# A minibinder against a LysR family transcriptional regulator

The target was a LysR family transcriptional regulator from the Klebsiella/Raoultella group.

Target sequence: MDIKQLKYLIALDQTRHFGQAAAACHITQPTLSMRIRNLEEELNLTLIQRGQRFEGFTPEGERILAWARAVLAAHDGPGGRGGHLSRADGRPAAGRYGAAGEPQSDAVD

Starting binder: MKELKKIVKKAPPKYKPALEIFLEFVEEVLEGKISPEVLDRMIDTMMEAFPELHPLLIPIRKALKKLIAKKKQ

A model of the two together, with the target as the first chain:
């Protein structure tokens, strides 16, 4: 299981649409669906509720999402870039996200 | 299980949210509610993402393997 697969799950959670999640990840919808299915097989878990369209996450899927967000938050840090976590009406972080370089706490380590 | 919780409590705050969710998965595996494959995959990912956590994650993986093996016996 790799970081890219975690990002696919997060995009699906944010958009609630296979097509929109695929677009956000710059891949096709069939590719996104296949990557998520491969992840489910790798984990031996069902993460999404199957239907003709996205019908939500399973309880295990929701907890994997929470874990994935925590991993990416610690891994990407303020210098990392993949977190479009504020696409909705939430605000992007500060507009100086790249200009600040390192965040105050992690930069000293 | 008690040992795993102690290790997580000592982890830097930055990593605690991910490690605490991992412990929830450990409990469900021990209860037989989910398959153990997820635990190894989560550890693999965290080891790749956080090289500085290897001193913490290696003992966690070893303790986990013993805990699961004892439950199967």
């Amino acid at each position: 299981m790799d970081i890219k697969q975690l990002k696919y799950l997060i995009a699906l959670d944010q958009t609630r649409h296979f097509g929109q999640a695929a677009a956000a990840c710059h891949i096709t919808q069939p590719t996104l669906s296949m990557r998520i299915r491969n992840l489910e097989e790798e984990l031996n878990l069902t993460l999404i509720q199957r239907g003709q369209r996205f019908e939500g996450f399973t309880p295990e899927g929701e907890r994997i999402l929470a874990w994935a967000r925590a991993v990416l938050a610690a891994h990407d840090g303020p210098g990392g870039r993949g977190g479009h976590l504020s696409r909705a009406d939430g605000r992007p972080a500060a507009g100086r996200y790249g200009a600040a370089g390192e965040p105050q706490s992690d930069a000293v380590d | 299980m008690k040992e795993l919780k102690k290790i997580v409590k000592k982890a830097p705050p930055k990593y605690k949210p991910a490690l605490e969710i991992f412990l929830e998965f450990v409990e469900e595996v021990l209860e037989g509610k989910i398959s153990p494959e997820v635990l190894d995959r989560m550890i693999d990912t965290m080891m790749e993402a956080f090289p500085e956590l290897h001193p913490l994650l290696i003992p966690i993986r070893k303790a986990l393997k013993k805990l699961i093996a004892k439950k199967k016996q």

Every structure and outcome here was computed by a prediction model, and none was measured in an assay.

## Binder helix 3 against target Trp67 and Leu43

In the p.Met42Ile/p.Met46Gly variant, the binder's predicted hold on the target was weaker than that of the starting design, which remained the reference. Both helix 3 methionines had rested on target Trp67. Ile42 kept that contact and reached target Met1, but Gly46 hardly met the ring. Glycine may have cost both packing and helix stability, though its effect was not isolated.

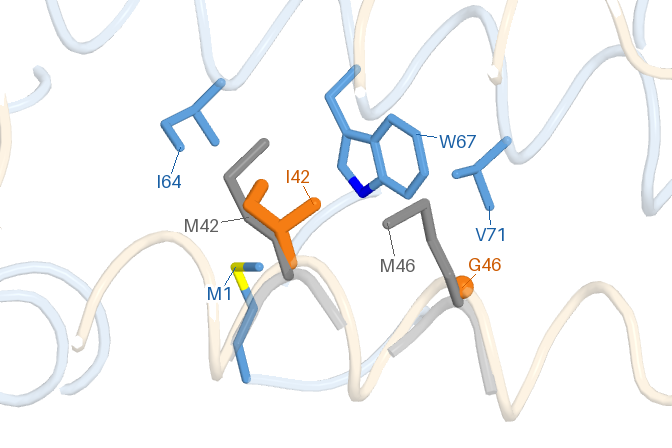
The p.Met42Ile/p.Met46Gly mutations, with old side chains in gray, new ones in orange, and target Met1, Ile64, Trp67 and Val71 in blue. These views use one predicted model apiece and draw its polar contacts as dashes; the text counts only contacts that most of the models share.

Given p.Tyr15Phe/p.Val38Asn, the model expected diminished binding, and the reference stood. Phe15 on helix 2 still touched target Ala74, and Asn38 on helix 3 still met target Leu43 and Leu45. Placing a polar amide against those leucines was a plausible cost.

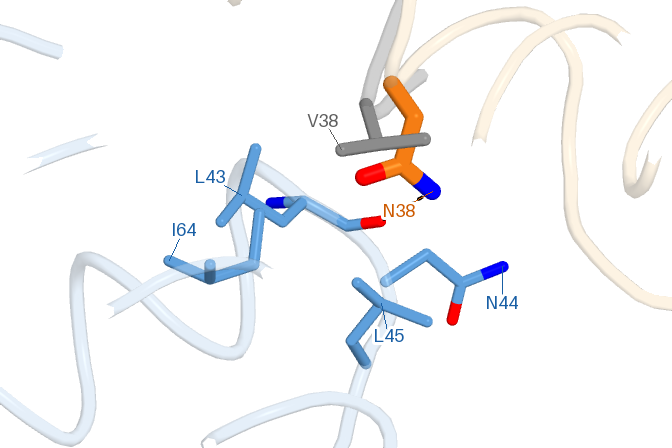
The p.Val38Asn mutation beside target Leu43, Asn44 and Leu45.

## Binder helix 2 along target Arg63 and Ala74

When p.Lys6Arg/p.Lys14Arg/p.Glu28Ile/p.Pro59Asp was introduced, predicted binding improved, and this variant became the reference. The contacts did not explain why. Arg14 lay against target Ala74 as lysine had, Ile28 gave up a salt bridge to target Arg63, and binder positions 6 and 59 made no lasting target contact. Removing proline from helix 4 might have steadied the fold.

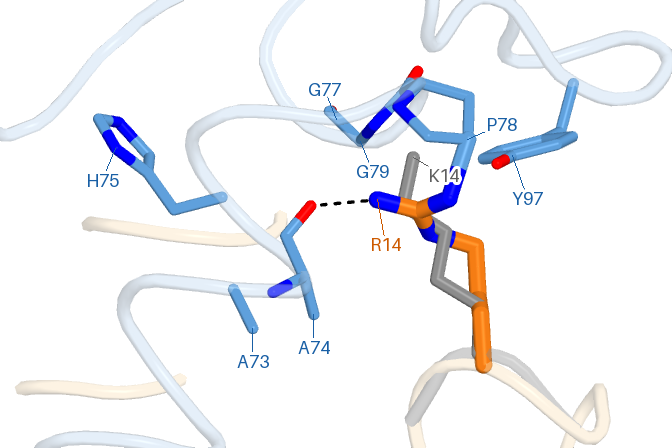
The p.Lys14Arg mutation near target Ala73, Ala74 and His75, with the old binder laid onto the new pose.

In the p.Ile21Leu/p.Glu24Asp variant, the modelled hold was essentially unchanged, so the reference was kept. Leu21 covered target Ala66 and Trp67 just as isoleucine had. The shorter Asp24 lost the salt bridge that Glu24 made to target Arg63, while binder Ile28 settled against that arginine, perhaps compensating.

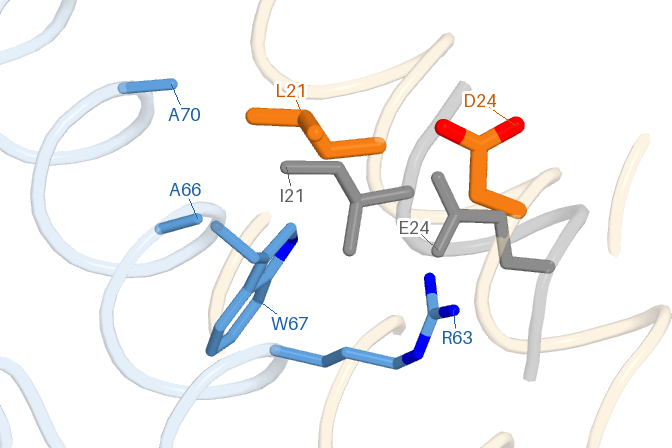
The p.Ile21Leu/p.Glu24Asp mutations facing target Arg63, Ala66 and Trp67.

## Binder helix 3 and its flanking loops

Given p.Phe22Tyr/p.Ser35Thr/p.Arg41Lys/p.Met42Ser, the model expected greatly diminished binding, and the set was dropped. In the reference, binder Phe22 grazed target Trp67, Ser35 hydrogen-bonded to target Asn44, Arg41 lay across target Met1, Glu42 and Leu43, and Met42 covered target Ile64 and Trp67. The variant could not be placed reliably, so blaming the loss of methionine's hydrophobic bulk was only a guess.

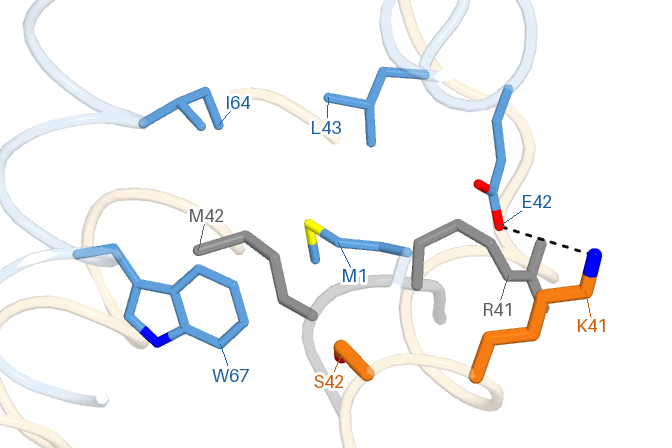
The p.Arg41Lys/p.Met42Ser mutations near target Met1, Glu42, Ile64 and Trp67.

With p.Arg14Val/p.Arg41Phe/p.Glu48Asp/p.Glu52Met introduced, predicted binding weakened, and the reference stayed. Phe41 left target Met1 and reached target Leu39 and Trp67, while binder Thr45 lost its hydrogen bond to the target's Met1 backbone. Val14 kept target Ala74, Asp48 lost a glancing contact with the target's N-terminus, and binder position 52 stayed clear. The new aromatic packing apparently did not repay the losses.

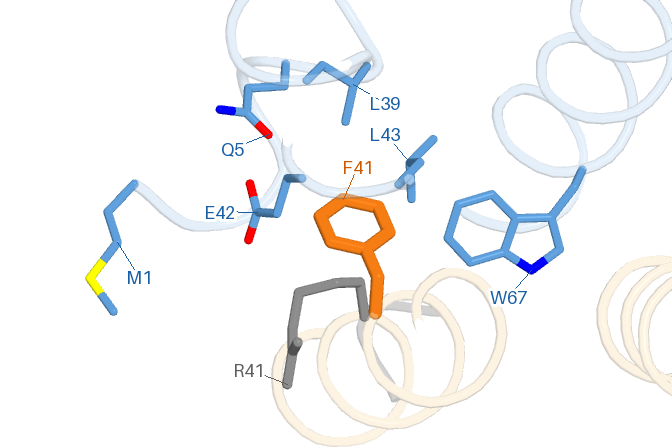
The p.Arg41Phe mutation among target Met1, Leu39, Glu42, Leu43 and Trp67.

In the p.Ile34Lys/p.Arg41Asp variant, the computed hold was weaker, and neither mutation was kept. Lys34, in the loop before helix 3, stayed on target Leu45 and added a salt bridge to target Glu60. Asp41 retained arginine's neighbours but put a negative charge beside target Glu42, a repulsion that may have outweighed the new bridge.

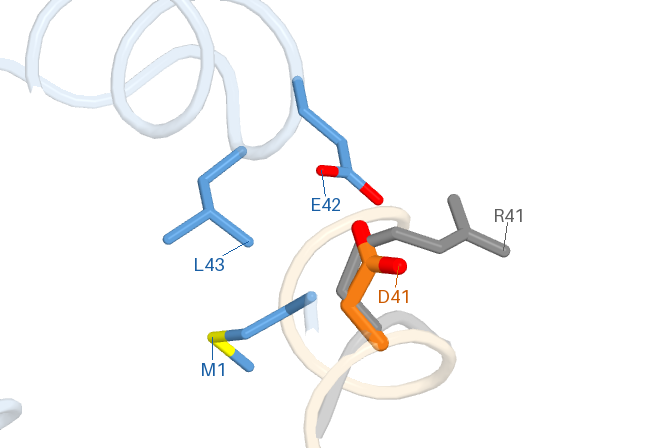
The p.Arg41Asp mutation beside target Met1, Glu42 and Leu43.

Given p.Arg14Lys/p.Ile21Leu/p.Ile34Arg/p.Phe50Arg, the model expected poorer binding, leaving the reference in place. Lys14 and Leu21 preserved their contacts, and Arg34 bonded to the backbone of target Asn44 as binder Ser35 let go of that residue. Phe50, in the loop after helix 3, had covered target Val71, Ala74 and His75. Arginine held only Ala74, and its added backbone hydrogen bond seemed a poor exchange for the ring.

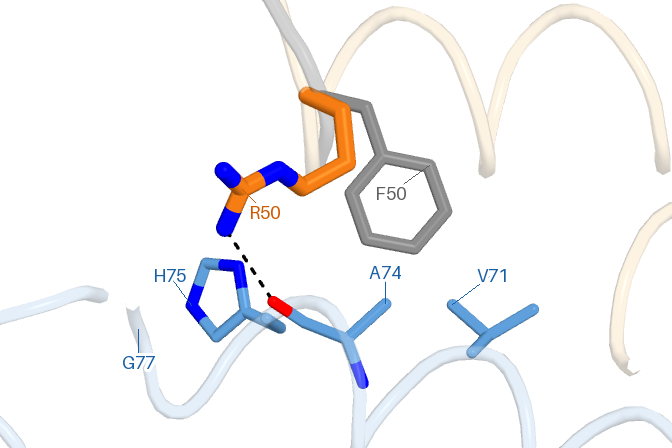
The p.Phe50Arg mutation near target Val71, Ala74 and His75.

When p.Val38Tyr/p.Met46Ile was introduced, predicted binding weakened sharply, and the pair was discarded. Tyr38 touched target Leu45 as well as Leu43, and Ile46 still met target Trp67. However, binder Ser35 lost target Asn44, and binder Glu24 lost its bridge to target Arg63. The bulky tyrosine, the branched isoleucine or both may have shifted how the binder sat.

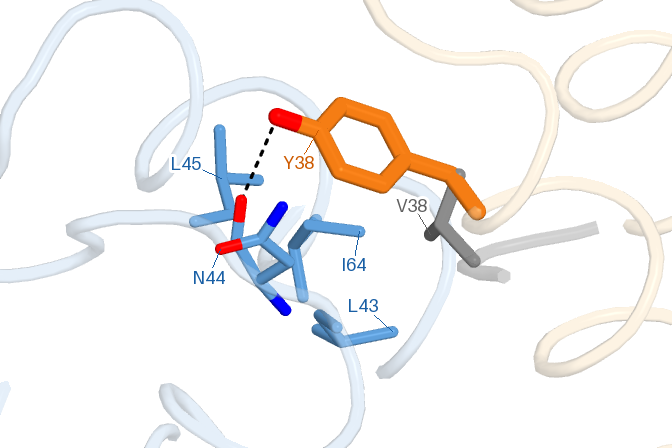
The p.Val38Tyr mutation beside target Leu43, Asn44 and Leu45.

In the p.Ala18Tyr/p.Phe50Val variant, the predicted hold was weaker, so the reference remained. Ala18 on helix 2 had fitted against target Ala70 and Val71, whereas tyrosine lay over target Ala70, Ala73 and Ala74. Val50 reached only target Ala74. Both positions thus abandoned target Val71, suggesting that this patch suited the original pairing of small and large side chains.

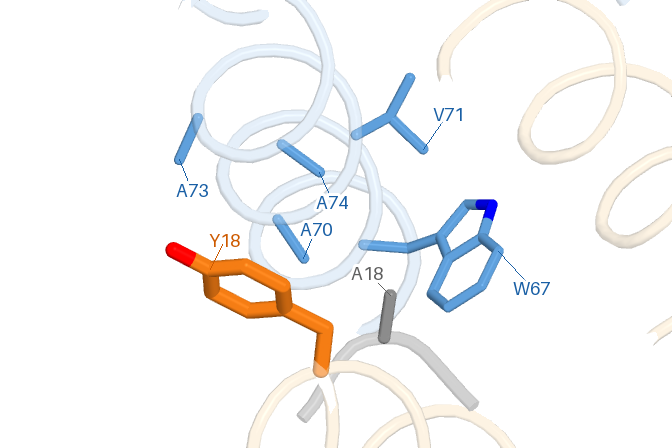
The p.Ala18Tyr mutation facing target Ala70, Val71, Ala73 and Ala74.

Given p.Glu24Leu/p.Glu37Phe/p.Met42Asn/p.Glu52Trp, the model expected much poorer binding, and nothing was carried forward. Binder Glu37 had only brushed the target and Glu52 made no steady contact, but the other mutations removed a charge paired with target Arg63 and a methionine lying on target Ile64 and Trp67. No trustworthy arrangement emerged, echoing the earlier trial with a polar residue at binder position 42 without proving a shared cause.

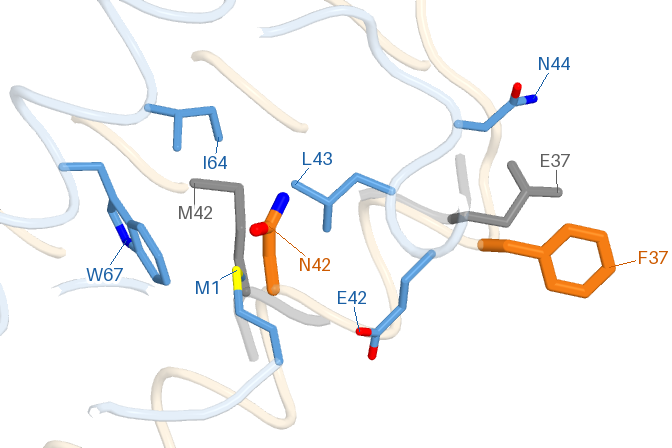
The p.Glu37Phe/p.Met42Asn mutations near target Leu43, Asn44, Ile64 and Trp67, with the variant laid onto the earlier design's pose.

## The charged patches at target Glu42 and Arg63

With p.Arg14Tyr/p.Ile21Met/p.Glu24Gln/p.Arg41Glu introduced, computed binding weakened, and the reference stood. Tyr14 gained a hydrogen bond to the backbone of target Ala74, and Met21 kept isoleucine's contacts. Gln24, however, lost the bridge to target Arg63, and Glu41 brought a like charge close to target Glu42. Poorer charge pairing was a likely explanation, consistent with the Asp41 trial.

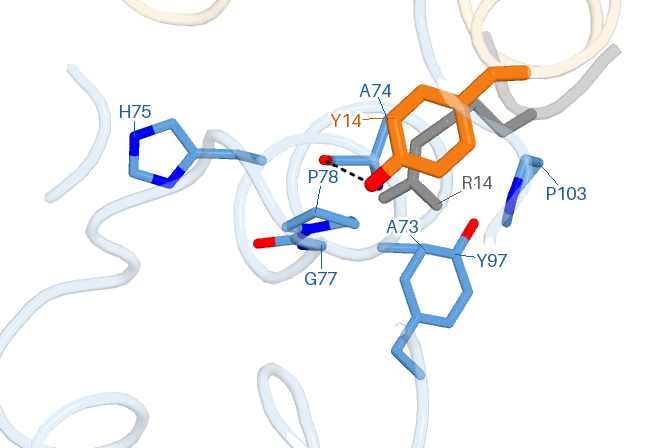
The p.Arg14Tyr mutation near target Ala73, Ala74 and His75.

In the p.Arg14Lys/p.Ile21Leu/p.Phe25Glu/p.Arg41Lys variant, the modelled hold was about the same, and the reference was retained. On helix 2, Glu25 traded phenylalanine's packing against target Arg63 and Ile64 for a salt bridge to that arginine, while binder Glu24 lost its own. Lys41 paired with target Glu42, Lys14 bonded to the target's Ala74 backbone, and Leu21 packed as before. Binder Ser35 lost its hydrogen bond, and gains and losses appeared to cancel.

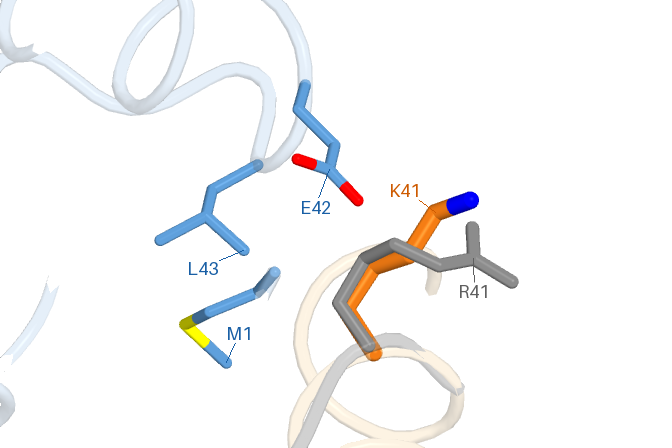
The p.Arg41Lys mutation beside target Met1, Glu42 and Leu43.

Given p.Ile21Leu/p.Phe25Glu/p.Ser35Pro/p.Lys70Glu, the model expected improved binding, and all four mutations entered the reference. Leu21 again covered target Ala66 and Trp67, and Glu25 again took over the bridge to target Arg63. Pro35 rested on target Asn44 without serine's hydrogen bond, possibly stiffening the loop, while Glu70 on binder helix 4 stayed off the target. Since Leu21 and Glu25 also appeared in the preceding neutral trial, the accompanying residues evidently mattered.

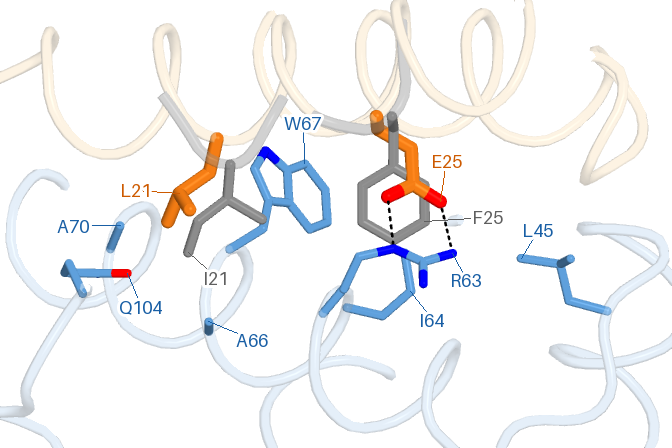
The p.Ile21Leu/p.Phe25Glu mutations facing target Arg63, Ile64, Ala66 and Trp67.

When p.Lys9Ser/p.Glu37Ile was introduced, predicted binding improved, giving a new reference. Ile37 on helix 3 leaned on target Leu43, where glutamate had met target Asn44, and binder Arg41 gained a salt bridge to target Glu42. A hydrophobic residue plausibly suited the leucine, and removing a nearby acid may have freed the arginine. Position 9 on helix 1 had no steady target contact, though an indirect contribution remained possible.

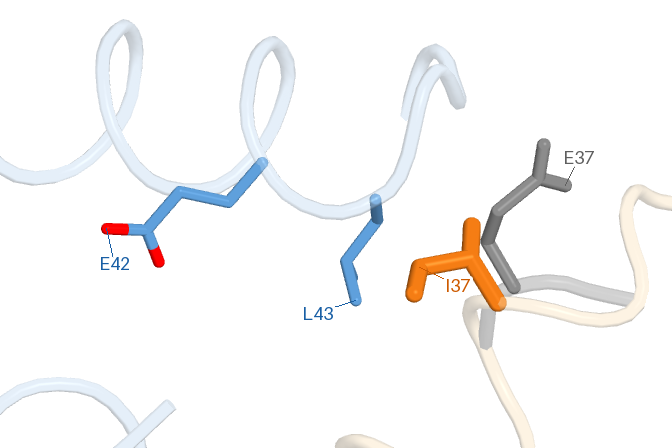
The p.Glu37Ile mutation beside target Glu42 and Leu43, with the old binder laid onto the new pose.

## The surface around target Trp67 and Val71

In the p.Tyr15Phe/p.Glu25Asp/p.Ile34Leu/p.Met46Gln variant, the predicted hold was weaker, and the set was dropped. Phe15 kept target Ala74, Asp25 kept the bridge to target Arg63, and Leu34 reached target Glu60 as well as Leu45. Gln46 touched target Trp67 and Val71, but brought a polar amide to that hydrophobic surface. This mismatch, or the packing lost at binder Arg14, Met42 and Thr45, could have been responsible.

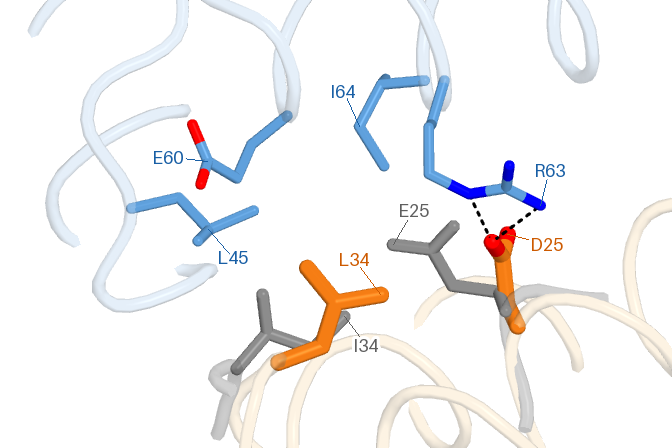
The p.Glu25Asp/p.Ile34Leu mutations near target Leu45, Glu60 and Arg63.

Given p.Arg41Trp/p.Thr45Asn/p.Met47Gly/p.Ala49Lys, the model expected severely diminished binding, and the reference stayed. Trp41 bonded to target Gln5 and reached hydrophobic residues including target Leu6, Leu39 and Trp67, but forfeited the bridge to target Glu42. Asn45 lost the hydrogen bond to target Met1, and Lys49 lost the one to target His75 despite reaching target Val71. Gly47, away from the target, may also have loosened helix 3.

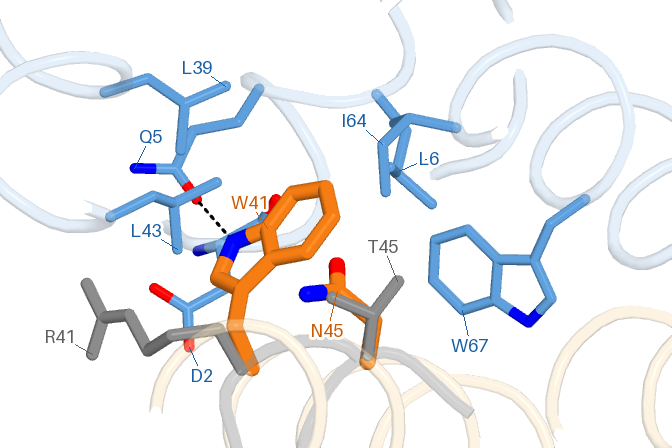
The p.Arg41Trp/p.Thr45Asn mutations among target Gln5, Leu6, Leu39, Leu43 and Trp67.

## The whole interface

The best design carried p.Lys6Arg/p.Lys9Ser/p.Lys14Arg/p.Ile21Leu/p.Phe25Glu/p.Glu28Ile/p.Ser35Pro/p.Glu37Ile/p.Pro59Asp/p.Lys70Glu. Its predicted binding was far better than the starting binder's, and its interface was modelled with confidence.

Final binder: MKELKRIVSKAPPRYKPALELFLEEVEIVLEGKIPPIVLDRMIDTMMEAFPELHPLLIDIRKALKKLIAEKKQ

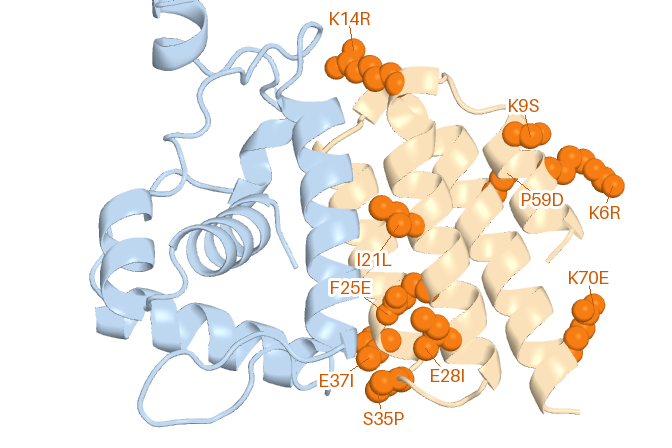
The final complex, with the target pale blue, the binder pale orange and side chains that differ from the start as orange spheres.

The predictions favored a hydrophobic centre, with binder Leu21, Met42, Thr45 and Met46 around target Trp67, and Thr45 also bonding to the target's Met1 backbone. Small Ala18 and Ala49 and aromatic Phe50 suited the target's stretch from Ala70 to His75, while nonpolar Ile34, Pro35, Ile37 and Val38 covered target Leu43 to Leu45. At the edges, the model preferred complementary charges: an acid such as binder Glu25 facing target Arg63, and arginine, or perhaps lysine, at binder position 41 facing target Glu42.

Because mutations always came in groups, the cautions were inferences too. The predictions went against binders with acidic or aromatic residues at position 41, replacements for Met42 or Met46, polar or bulky residues at 38, a large side chain at 18, or no ring at 50, even when those binders gained contacts elsewhere.